The target was a YlxR family protein from Actinomycetota.

Target sequence: MGPERTCIGCRRRTPQAELARISWSDPDGGGQGGLVVGRGGVGRGAWLHPDVGCAEALRPGALARALRRPLTDGQVAALLTAWPPR

Starting nanobody, numbered sequentially along the chain: QVQLVESGGGSVQAGGSLRLSCAASGYIDSGYTLGWFRQAPGKEREGVAALYVPRDITYYADSVKGRFTVSLDNAKNTVYLQMNSLKPEDTALYYCAATGELILGVNGQPYYDYWGQGTQVTVSA

Here is the predicted structure of the unmutated complex.
């Protein structure tokens, strides 16, 4: 039994292995950071089922709150356009 | 193992154009994101452009938007960076990079697994 996380879309507690991890990367600290989906992220992560349904269920501001950082509408839209990850 | 080899660098006057090429081995077809980075003398390497291949989504640093275009030729397994309206501040060693991660922007450098050796671009005033 592996660790569980709450999906930020459907809000269900789910085994971590079934979720995609979204994190913020700002390696130079200059404010030009971006969202990364994948295994290697450092720091705070948000977890979302890799399906369209949970992406569509994502409430305004949920991702920014989960990552504890402001996000532009463009950054959120880019994530949703790329969802689900492969 | 993926190997990346850049070419097309050179010297050009400001306002000119160059097209960089990055030839990739067969392993690149499993990657999700292809990126171009550059490093000027005395500066940290910075992201310039990225292409998320599965959905054909591109990203550019603000400093190059409207001037640079990234593209992929799947038949040749080659990624390109078309650089127009070049400025002296574009002078740098340019690197091609690839990763299997989904990178939504140009600032995913720590997540890139494969890197080329770089090709020099020099823009004179």
């Amino acid at each position: 039994m592996g660790p569980e996380r709450t999906c930020i879309g459907c809000r269900r507690r789910t085994p971590q292995a079934e979720l995609a991890r979204i994190s913020w990367s700002d390696p130079d600290g200059g404010g030009q950071g971006g969202l990364v989906v994948g295994r290697g992220g450092v720091g705070r992560g948000a977890w979302l089922h890799p399906d369209v349904g949970c992406a569509e269920a994502l409430r305004p501001g949920a991702l920014a709150r989960a990552l504890r950082r402001p996000l532009t509408d463009g950054q959120v839209a880019a994530l949703l356009t790329a969802w689900p990850p492969r | 193992q993926v190997q990346l080899v850049e070419s097309g660098g050179g010297s050009v006057q400001a306002g000119g154009s160059l097209r960089l090429s990055c030839a990739a081995s067969g392993y690149i077809d499993s990657g999700y994101t292809l990126g171009w980075f550059r490093q000027a003398p005395g500066k940290e390497r910075e992201g310039v452009a990225a292409l998320y291949v599965p959905r054909d989504i591109t990203y550019y640093a603000d400093s190059v938007k409207g001037r640079f275009t990234v593209s992929l030729d799947n038949a040749k397994n080659t990624v390109y960076l078309q650089m127009n309206s070049l400025k002296p501040e574009d002078t740098a060693l340019y690197y091609c990079a690839a990763t299997g991660e989904l990178i939504l922007g140009v600032n995913g450098q720590p997540y890139y697994d494969y890197w080329g050796q770089g090709t020099q671009v020099t823009v004179s005033a």

All structures and outcomes described here came from computation, not from measurement.

## Variant 1

The interaction with the target was predicted to suffer from L102G+L104Y+N107Y+Y111V, all in the binder's CDR3. Neither this variant nor the starting design could be placed reliably on the target, so contacts offered no explanation. The starting design remained the baseline.

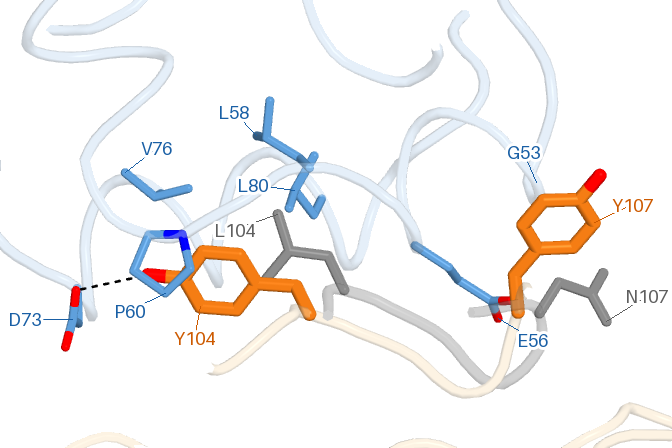
L104Y and N107Y near target Glu56, Leu58 and Val76, with the old binder overlaid on the new pose (old side chains gray, new ones orange, target residues blue). Each close-up shows one of several predicted models, with close polar atoms joined by dashes; a bond that most other predictions lack is treated as absent in the text.

## Variant 2

P54R, in CDR2, was expected to make the binder less potent than the baseline. A rigid proline gave way to a flexible, positively charged side chain, but the binding mode stayed uncertain and the mutation was dropped.

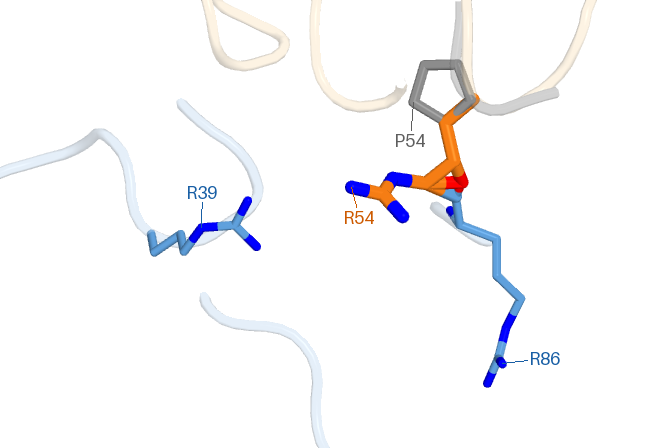
P54R near target Arg39 and Arg86, with the old binder overlaid on the new pose.

## Variant 3

Y32W+R55H+L104Y+D113G, spanning all three CDRs, gave weaker predicted binding than the baseline. Again no dependable complex emerged, and the loss could not be traced to any one mutation.

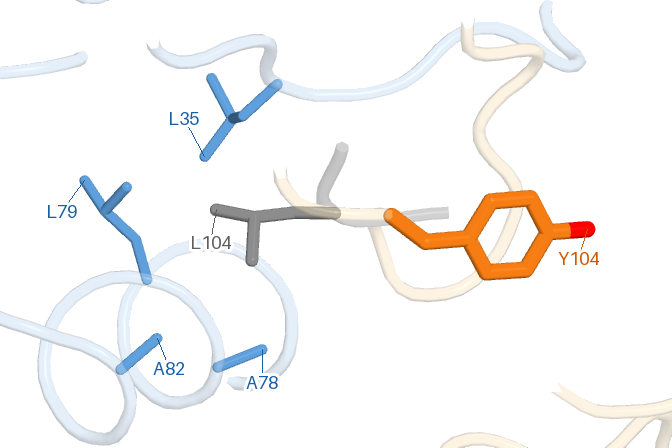
L104Y beside target Leu35, Ala78, Leu79 and Ala82.

## Variant 4

The computed effect of I57T+E101D+L104E was unfavorable. Hydrophobic side chains in CDR2 and CDR3 became polar and an acidic one was shortened, but without a credible pose the cause stayed open.

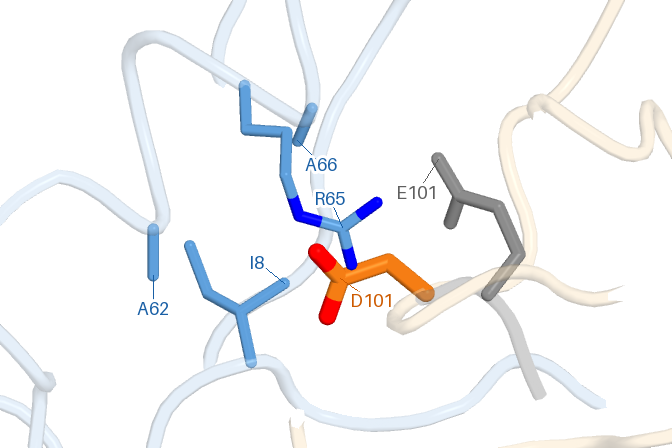
E101D near target Ile8, Ala62, Arg65 and Ala66, with the old binder overlaid on the new pose.

## Variant 5

With L104I, in CDR3, predicted affinity rose, and the variant became the baseline. A well-defined complex appeared for the first time. Binder Ile104 formed a backbone-to-backbone hydrogen bond with Leu35, in a target strand, and packed against Leu35 and the helical residues Ala78 and Leu79. Binder Leu102 made a similar bond with target Val37.

Since leucine and isoleucine are isomers, the gain probably came from shape. A β-branched side chain favors the extended backbone needed for strand pairing, and this one may also have fitted the hydrophobic patch better.

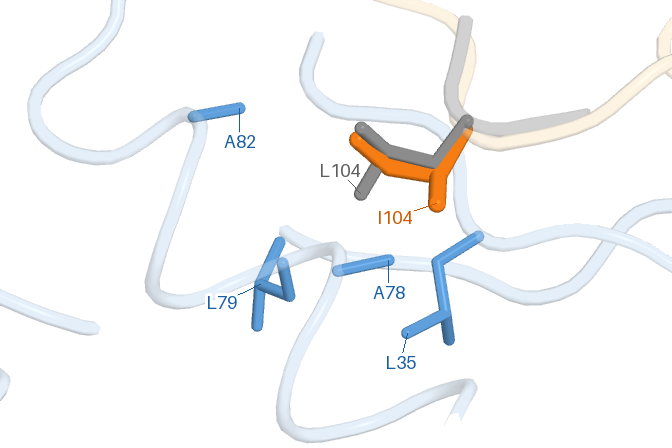
L104I beside target Leu35, Ala78, Leu79 and Ala82.

## Variant 6

The modelled interaction suffered badly from Y52F+L102F+I104A+G108R, and the defined pose was lost. Binder Tyr52 and Gly108 had only grazed the target, whereas Leu102 and Ile104 had paired with its strand. Enlarging the side chain that lay against target Val37 and Ala82, while trimming Ile104 to a methyl group, plausibly spoiled the fit, although neither mutation was isolated.

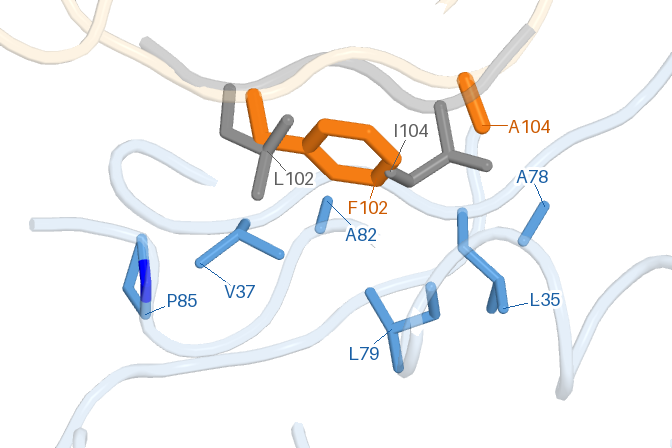
L102F and I104A among target Leu35, Val37, Ala78, Leu79 and Ala82.

## Variant 7

I57V+Y59S+I103L+I104N was predicted to leave the binder far less potent than the baseline. Binder Ile57 had rested on target Thr81 and Ala82, Tyr59 had brushed the same helix, and Ile103 had packed on Val36. No reliable pose survived. Placing a polar amide in the hydrophobic site of Ile104 was one likely cost among several.

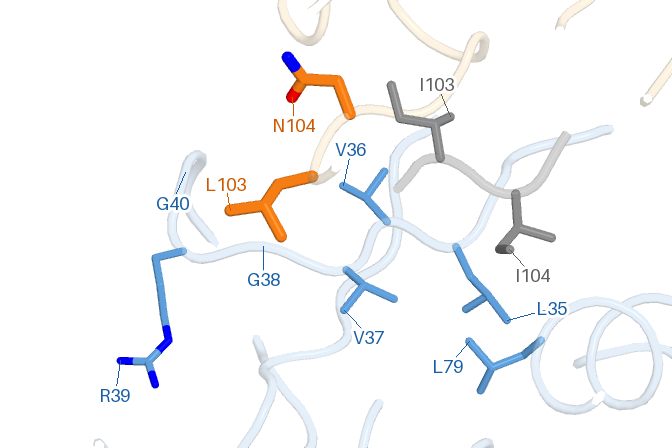
I104N and I103L near target Leu35, Val36 and Leu79, with the variant overlaid on the earlier pose.

## Variant 8

The Y52R+R55Y+I104Y variant was expected to bind much more weakly than the baseline. Binder Arg55 had hydrogen-bonded to the backbone of target Ala82 and Pro84, which tyrosine could hardly reproduce, and a ring at position 104 may have fitted poorly against target Leu35 and Leu79. The complex became too uncertain to separate these possibilities.

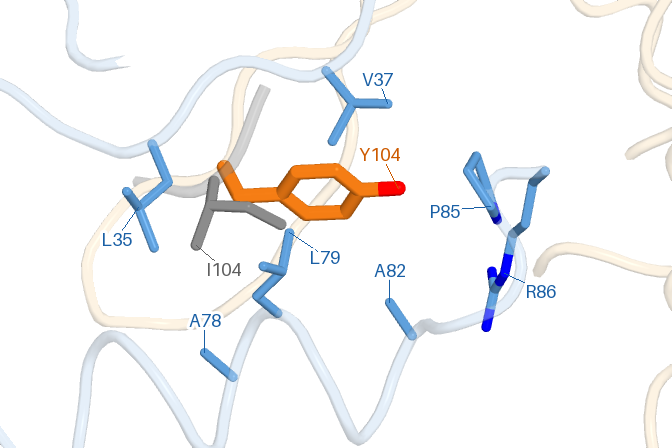
I104Y near target Leu35, Ala78, Leu79 and Ala82.

## Variant 9

Y52Q, in CDR2, was computed to be unfavorable for binding. Binder Tyr52 had made only glancing contact with target Ala82, Pro85 and Arg86, yet with glutamine the binder could no longer be placed with confidence. Such light contacts did not readily explain the loss.

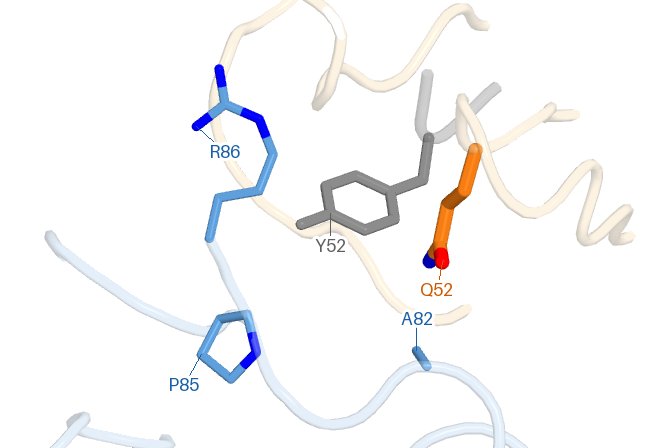
Y52Q near target Ala82, Pro85 and Arg86.

## Variant 10

With Y52L, predicted affinity fell, and the pose again became uncertain. Neither a polar nor an aliphatic residue had replaced binder Tyr52 successfully, suggesting that its ring or hydroxyl mattered, perhaps in supporting the neighboring loops.

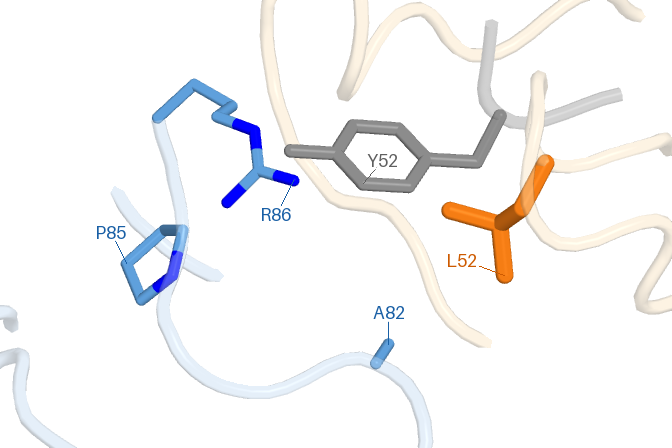
Y52L near target Ala82, Pro85 and Arg86.

## Variant 11

The predicted interaction benefited greatly from P54R+E101Y+N107G, which became the baseline. Binder Glu101 had packed on target Gly38 and hydrogen-bonded to the Gly40 backbone. Tyr101 covered more surface, lying across Val36, Gly38 and Arg39 and bonding to the Arg39 backbone. A flat ring plausibly suited this glycine-rich loop, whose main chain is little shielded by side chains.

In CDR2, Arg54 packed on target Arg86, where proline had made no lasting contact. Binder Gly107 kept only a trace of the asparagine's contact with target Gln32, while binder Pro110 and Tyr111 stopped packing on Pro27 and Gly40, respectively. No mutation could be credited alone, and P54R by itself had been unfavorable in the starting design.

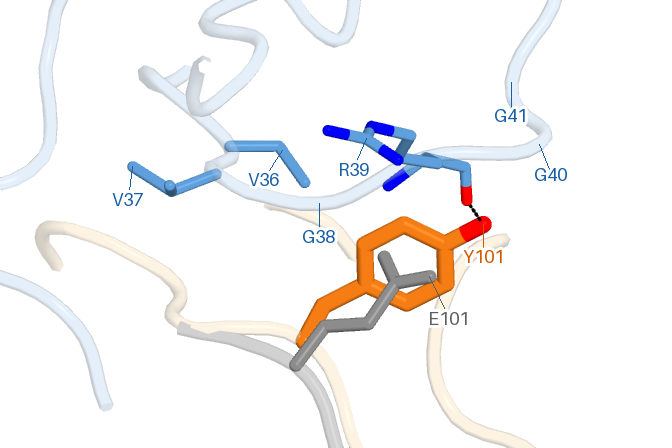
E101Y against the target segment from Val36 to Gly41.

## Variant 12

Q109E, in CDR3, left the binder about as potent as the baseline in the prediction and was not retained. Binder Gln109 had barely reached target Asp28, and the glutamate made no stable contact, perhaps because like charges repel. Elsewhere, the backbone of binder Gly47 gained a hydrogen bond to target Gln32, with no net benefit.

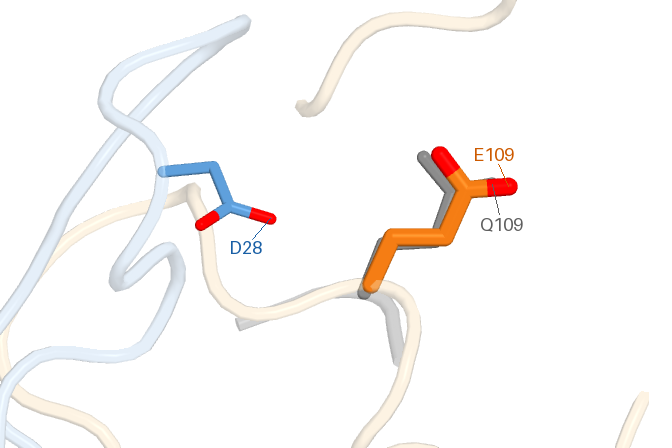
Q109E near target Asp28.

## Variant 13

D56G+I57V+G105S gave weaker modelled binding than the baseline. Binder position 56 had no steady contact before or after, but Val57, one carbon shorter than isoleucine, barely reached target Thr81 and Ala82. Binder Ser105 newly brushed target Gln32, Gly33 and Gly34, and binder Gly47 and Val106 gained contacts with Gln32. These additions may not have offset the looser packing on the helix, although a more flexible CDR2 could also have contributed.

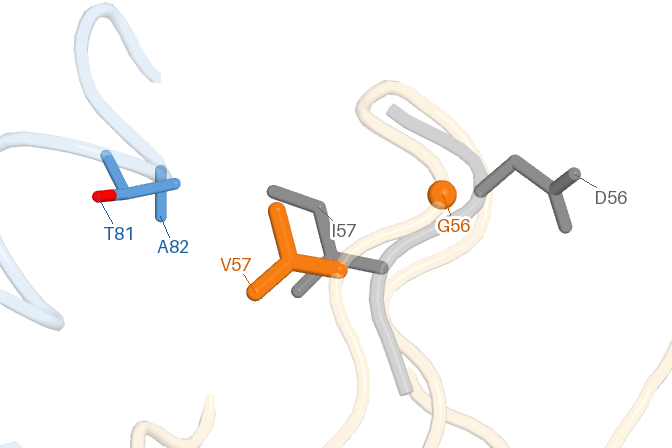
I57V and D56G near target Thr81 and Ala82.

## Variant 14

The computed effect of I57T was strongly unfavorable. Binder Ile57 had packed on target Thr81 and Ala82, and with threonine no dependable pose remained. Threonine keeps the β-branch but is shorter and polar. Together with the weakened contact of valine, this suggested that the helix needed isoleucine's full nonpolar reach.

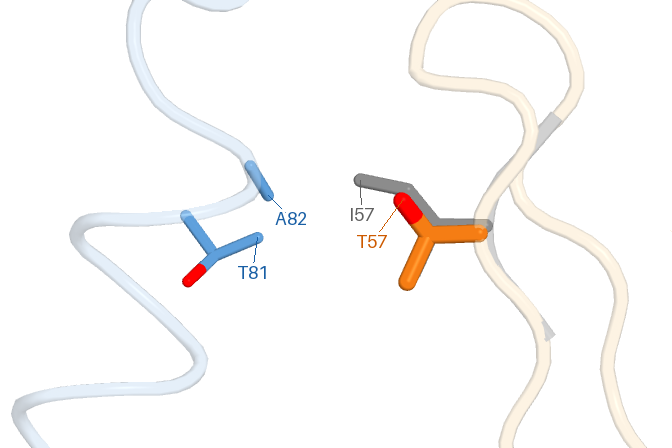
I57T near target Thr81 and Ala82, with the variant overlaid on the earlier pose.

## Variant 15

With Y101S+I104H+G107T+P110H, all in CDR3, predicted affinity fell sharply. Binder Ser101 lost the tyrosine's packing and hydrogen bond, only skimming target Val37 and Arg39. His104 kept the backbone bond to target Leu35 and the contacts with Ala78 and Leu79, but no longer packed on Leu35. Binder Ile57 also lost its contact with Thr81.

Binder Thr107 now packed on target Ser25 and Gly34, His110 grazed Gly29 and Arg39, and Gly47, Arg55 and Asp62 formed new hydrogen bonds. These scattered gains apparently could not replace the central packing.

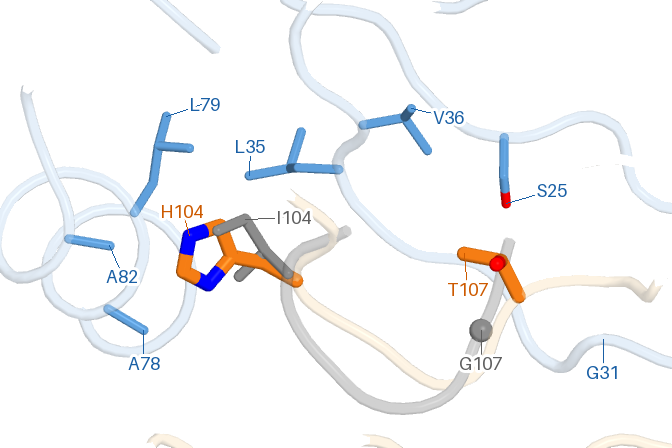
I104H and G107T among target Ser25, Leu35, Ala78 and Leu79.

## Variant 16

The interaction was predicted to suffer severely from I103V+G107N+G108E+Y111F, and the pose became unreliable. Binder Ile103 and Tyr111 had both packed on target Val36, with Tyr111 also meeting Ser25 and Gly41. The mutations took a carbon from one and a hydroxyl from the other. They also replaced two lightly contacting glycines that may have helped CDR3 turn, so no single cause stood out.

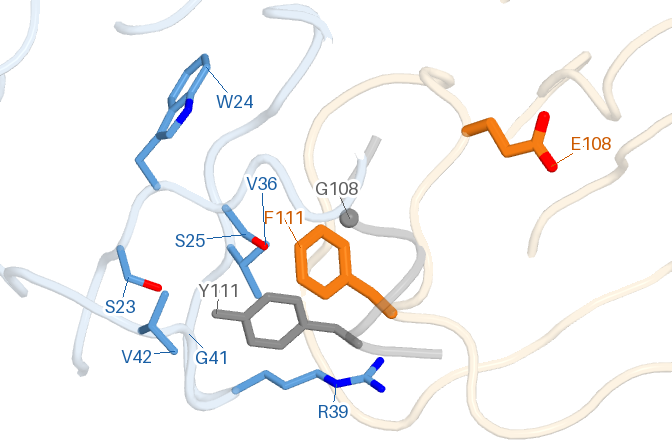
Y111F and G108E near target Ser25, Val36 and Gly41.

## Variant 17

L102F+G107S+Y111F was expected to render the binder much less potent than the baseline. Binder Leu102 had bonded to the backbone of target Val37 and packed among Val37, Ala82 and Pro85, where phenylalanine may have been too bulky. However, this variant also shared the loss of Gly107 and the Tyr111 hydroxyl with the previous one, and it likewise had no clear pose.

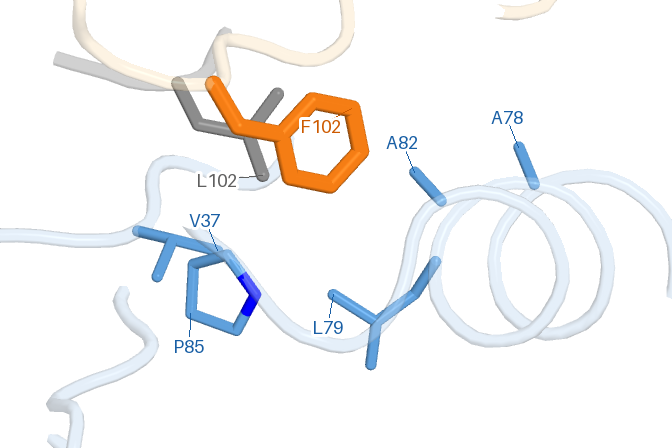
L102F among target Val37, Ala82 and Pro85.

## Variant 18

The L34I+R54Y+G100E+G105S variant showed stronger predicted binding than the baseline and replaced it. Binder Arg54 had packed only on target Arg86, whereas Tyr54 covered both Pro85 and Arg86. Aromatic rings pack well against proline and arginine, and the mutation also removed a positive charge from beside Arg86.

In CDR1, binder Ser30 gained a hydrogen bond to target Arg86. Binder Ser105 lightly touched target Gly33 and Gly34, while positions 34 (CDR1) and 100 (CDR3) made no steady contact before or after. Tyr54 was thus a plausible, but unproven, source of the gain.

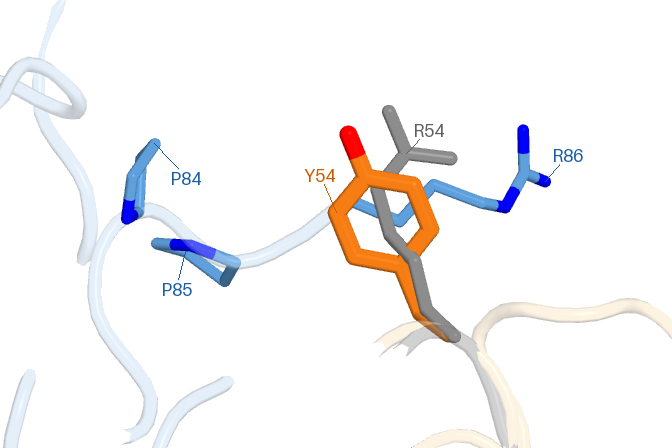
R54Y beside target Pro84, Pro85 and Arg86.

## What the predictions favored

Variant 18 was the best design overall, with a confidently modelled interface and far stronger predicted binding than the start. It carried L34I+P54Y+G100E+E101Y+L104I+G105S+N107G.

Final sequence: QVQLVESGGGSVQAGGSLRLSCAASGYIDSGYTIGWFRQAPGKEREGVAALYVYRDITYYADSVKGRFTVSLDNAKNTVYLQMNSLKPEDTALYYCAATEYLIISVGGQPYYDYWGQGTQVTVSA

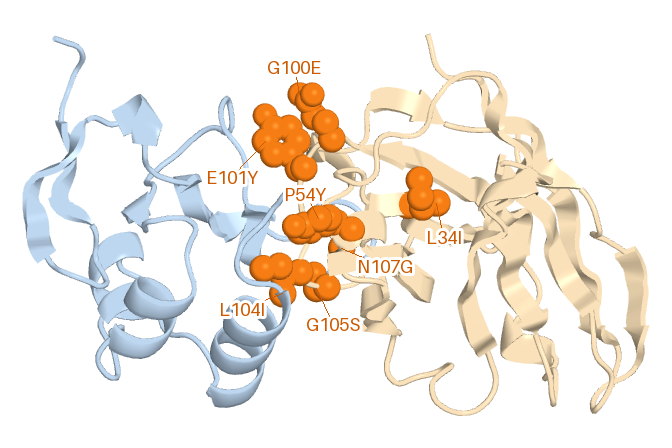
The final complex, with the target pale blue, the binder pale orange and side chains that differ from the start as orange spheres.

The predictions favored a CDR3 that paired with the target strand at Leu35 and Val37, through the backbones of binder Ile104 and Leu102. Aliphatic side chains suited this core: Ile104 against target Leu35, Ala78 and Leu79, Leu102 against Val37 and Ala82, and Ile103 against Val36. Binder Tyr101 and Tyr111 added aromatic cover over Val36 and the adjoining glycine-rich loop.

At the target's helix and C-terminal tail, the favored binder offered a full-length hydrophobe, Ile57, to Thr81 and Ala82, and a ring, Tyr54, to Pro85 and Arg86. Binder Arg55 and Tyr52 hydrogen-bonded to the backbone of Pro84 and Arg86, respectively. Target Arg86 also formed a salt bridge with binder Asp29 and a hydrogen bond with Ser30, while framework Glu44 and Glu46 met target Gly29 and Gly30.

The clearest things to avoid, each predicted from a single mutation, were leucine in place of Ile104, threonine in place of Ile57, and glutamine or leucine in place of Tyr52. Small, polar or aromatic residues at 104, phenylalanine at 102 or 111, and serine at 101 also appeared only in poorer variants, though always alongside other mutations. Extra peripheral contacts did not make up for lost packing on the strand and helix.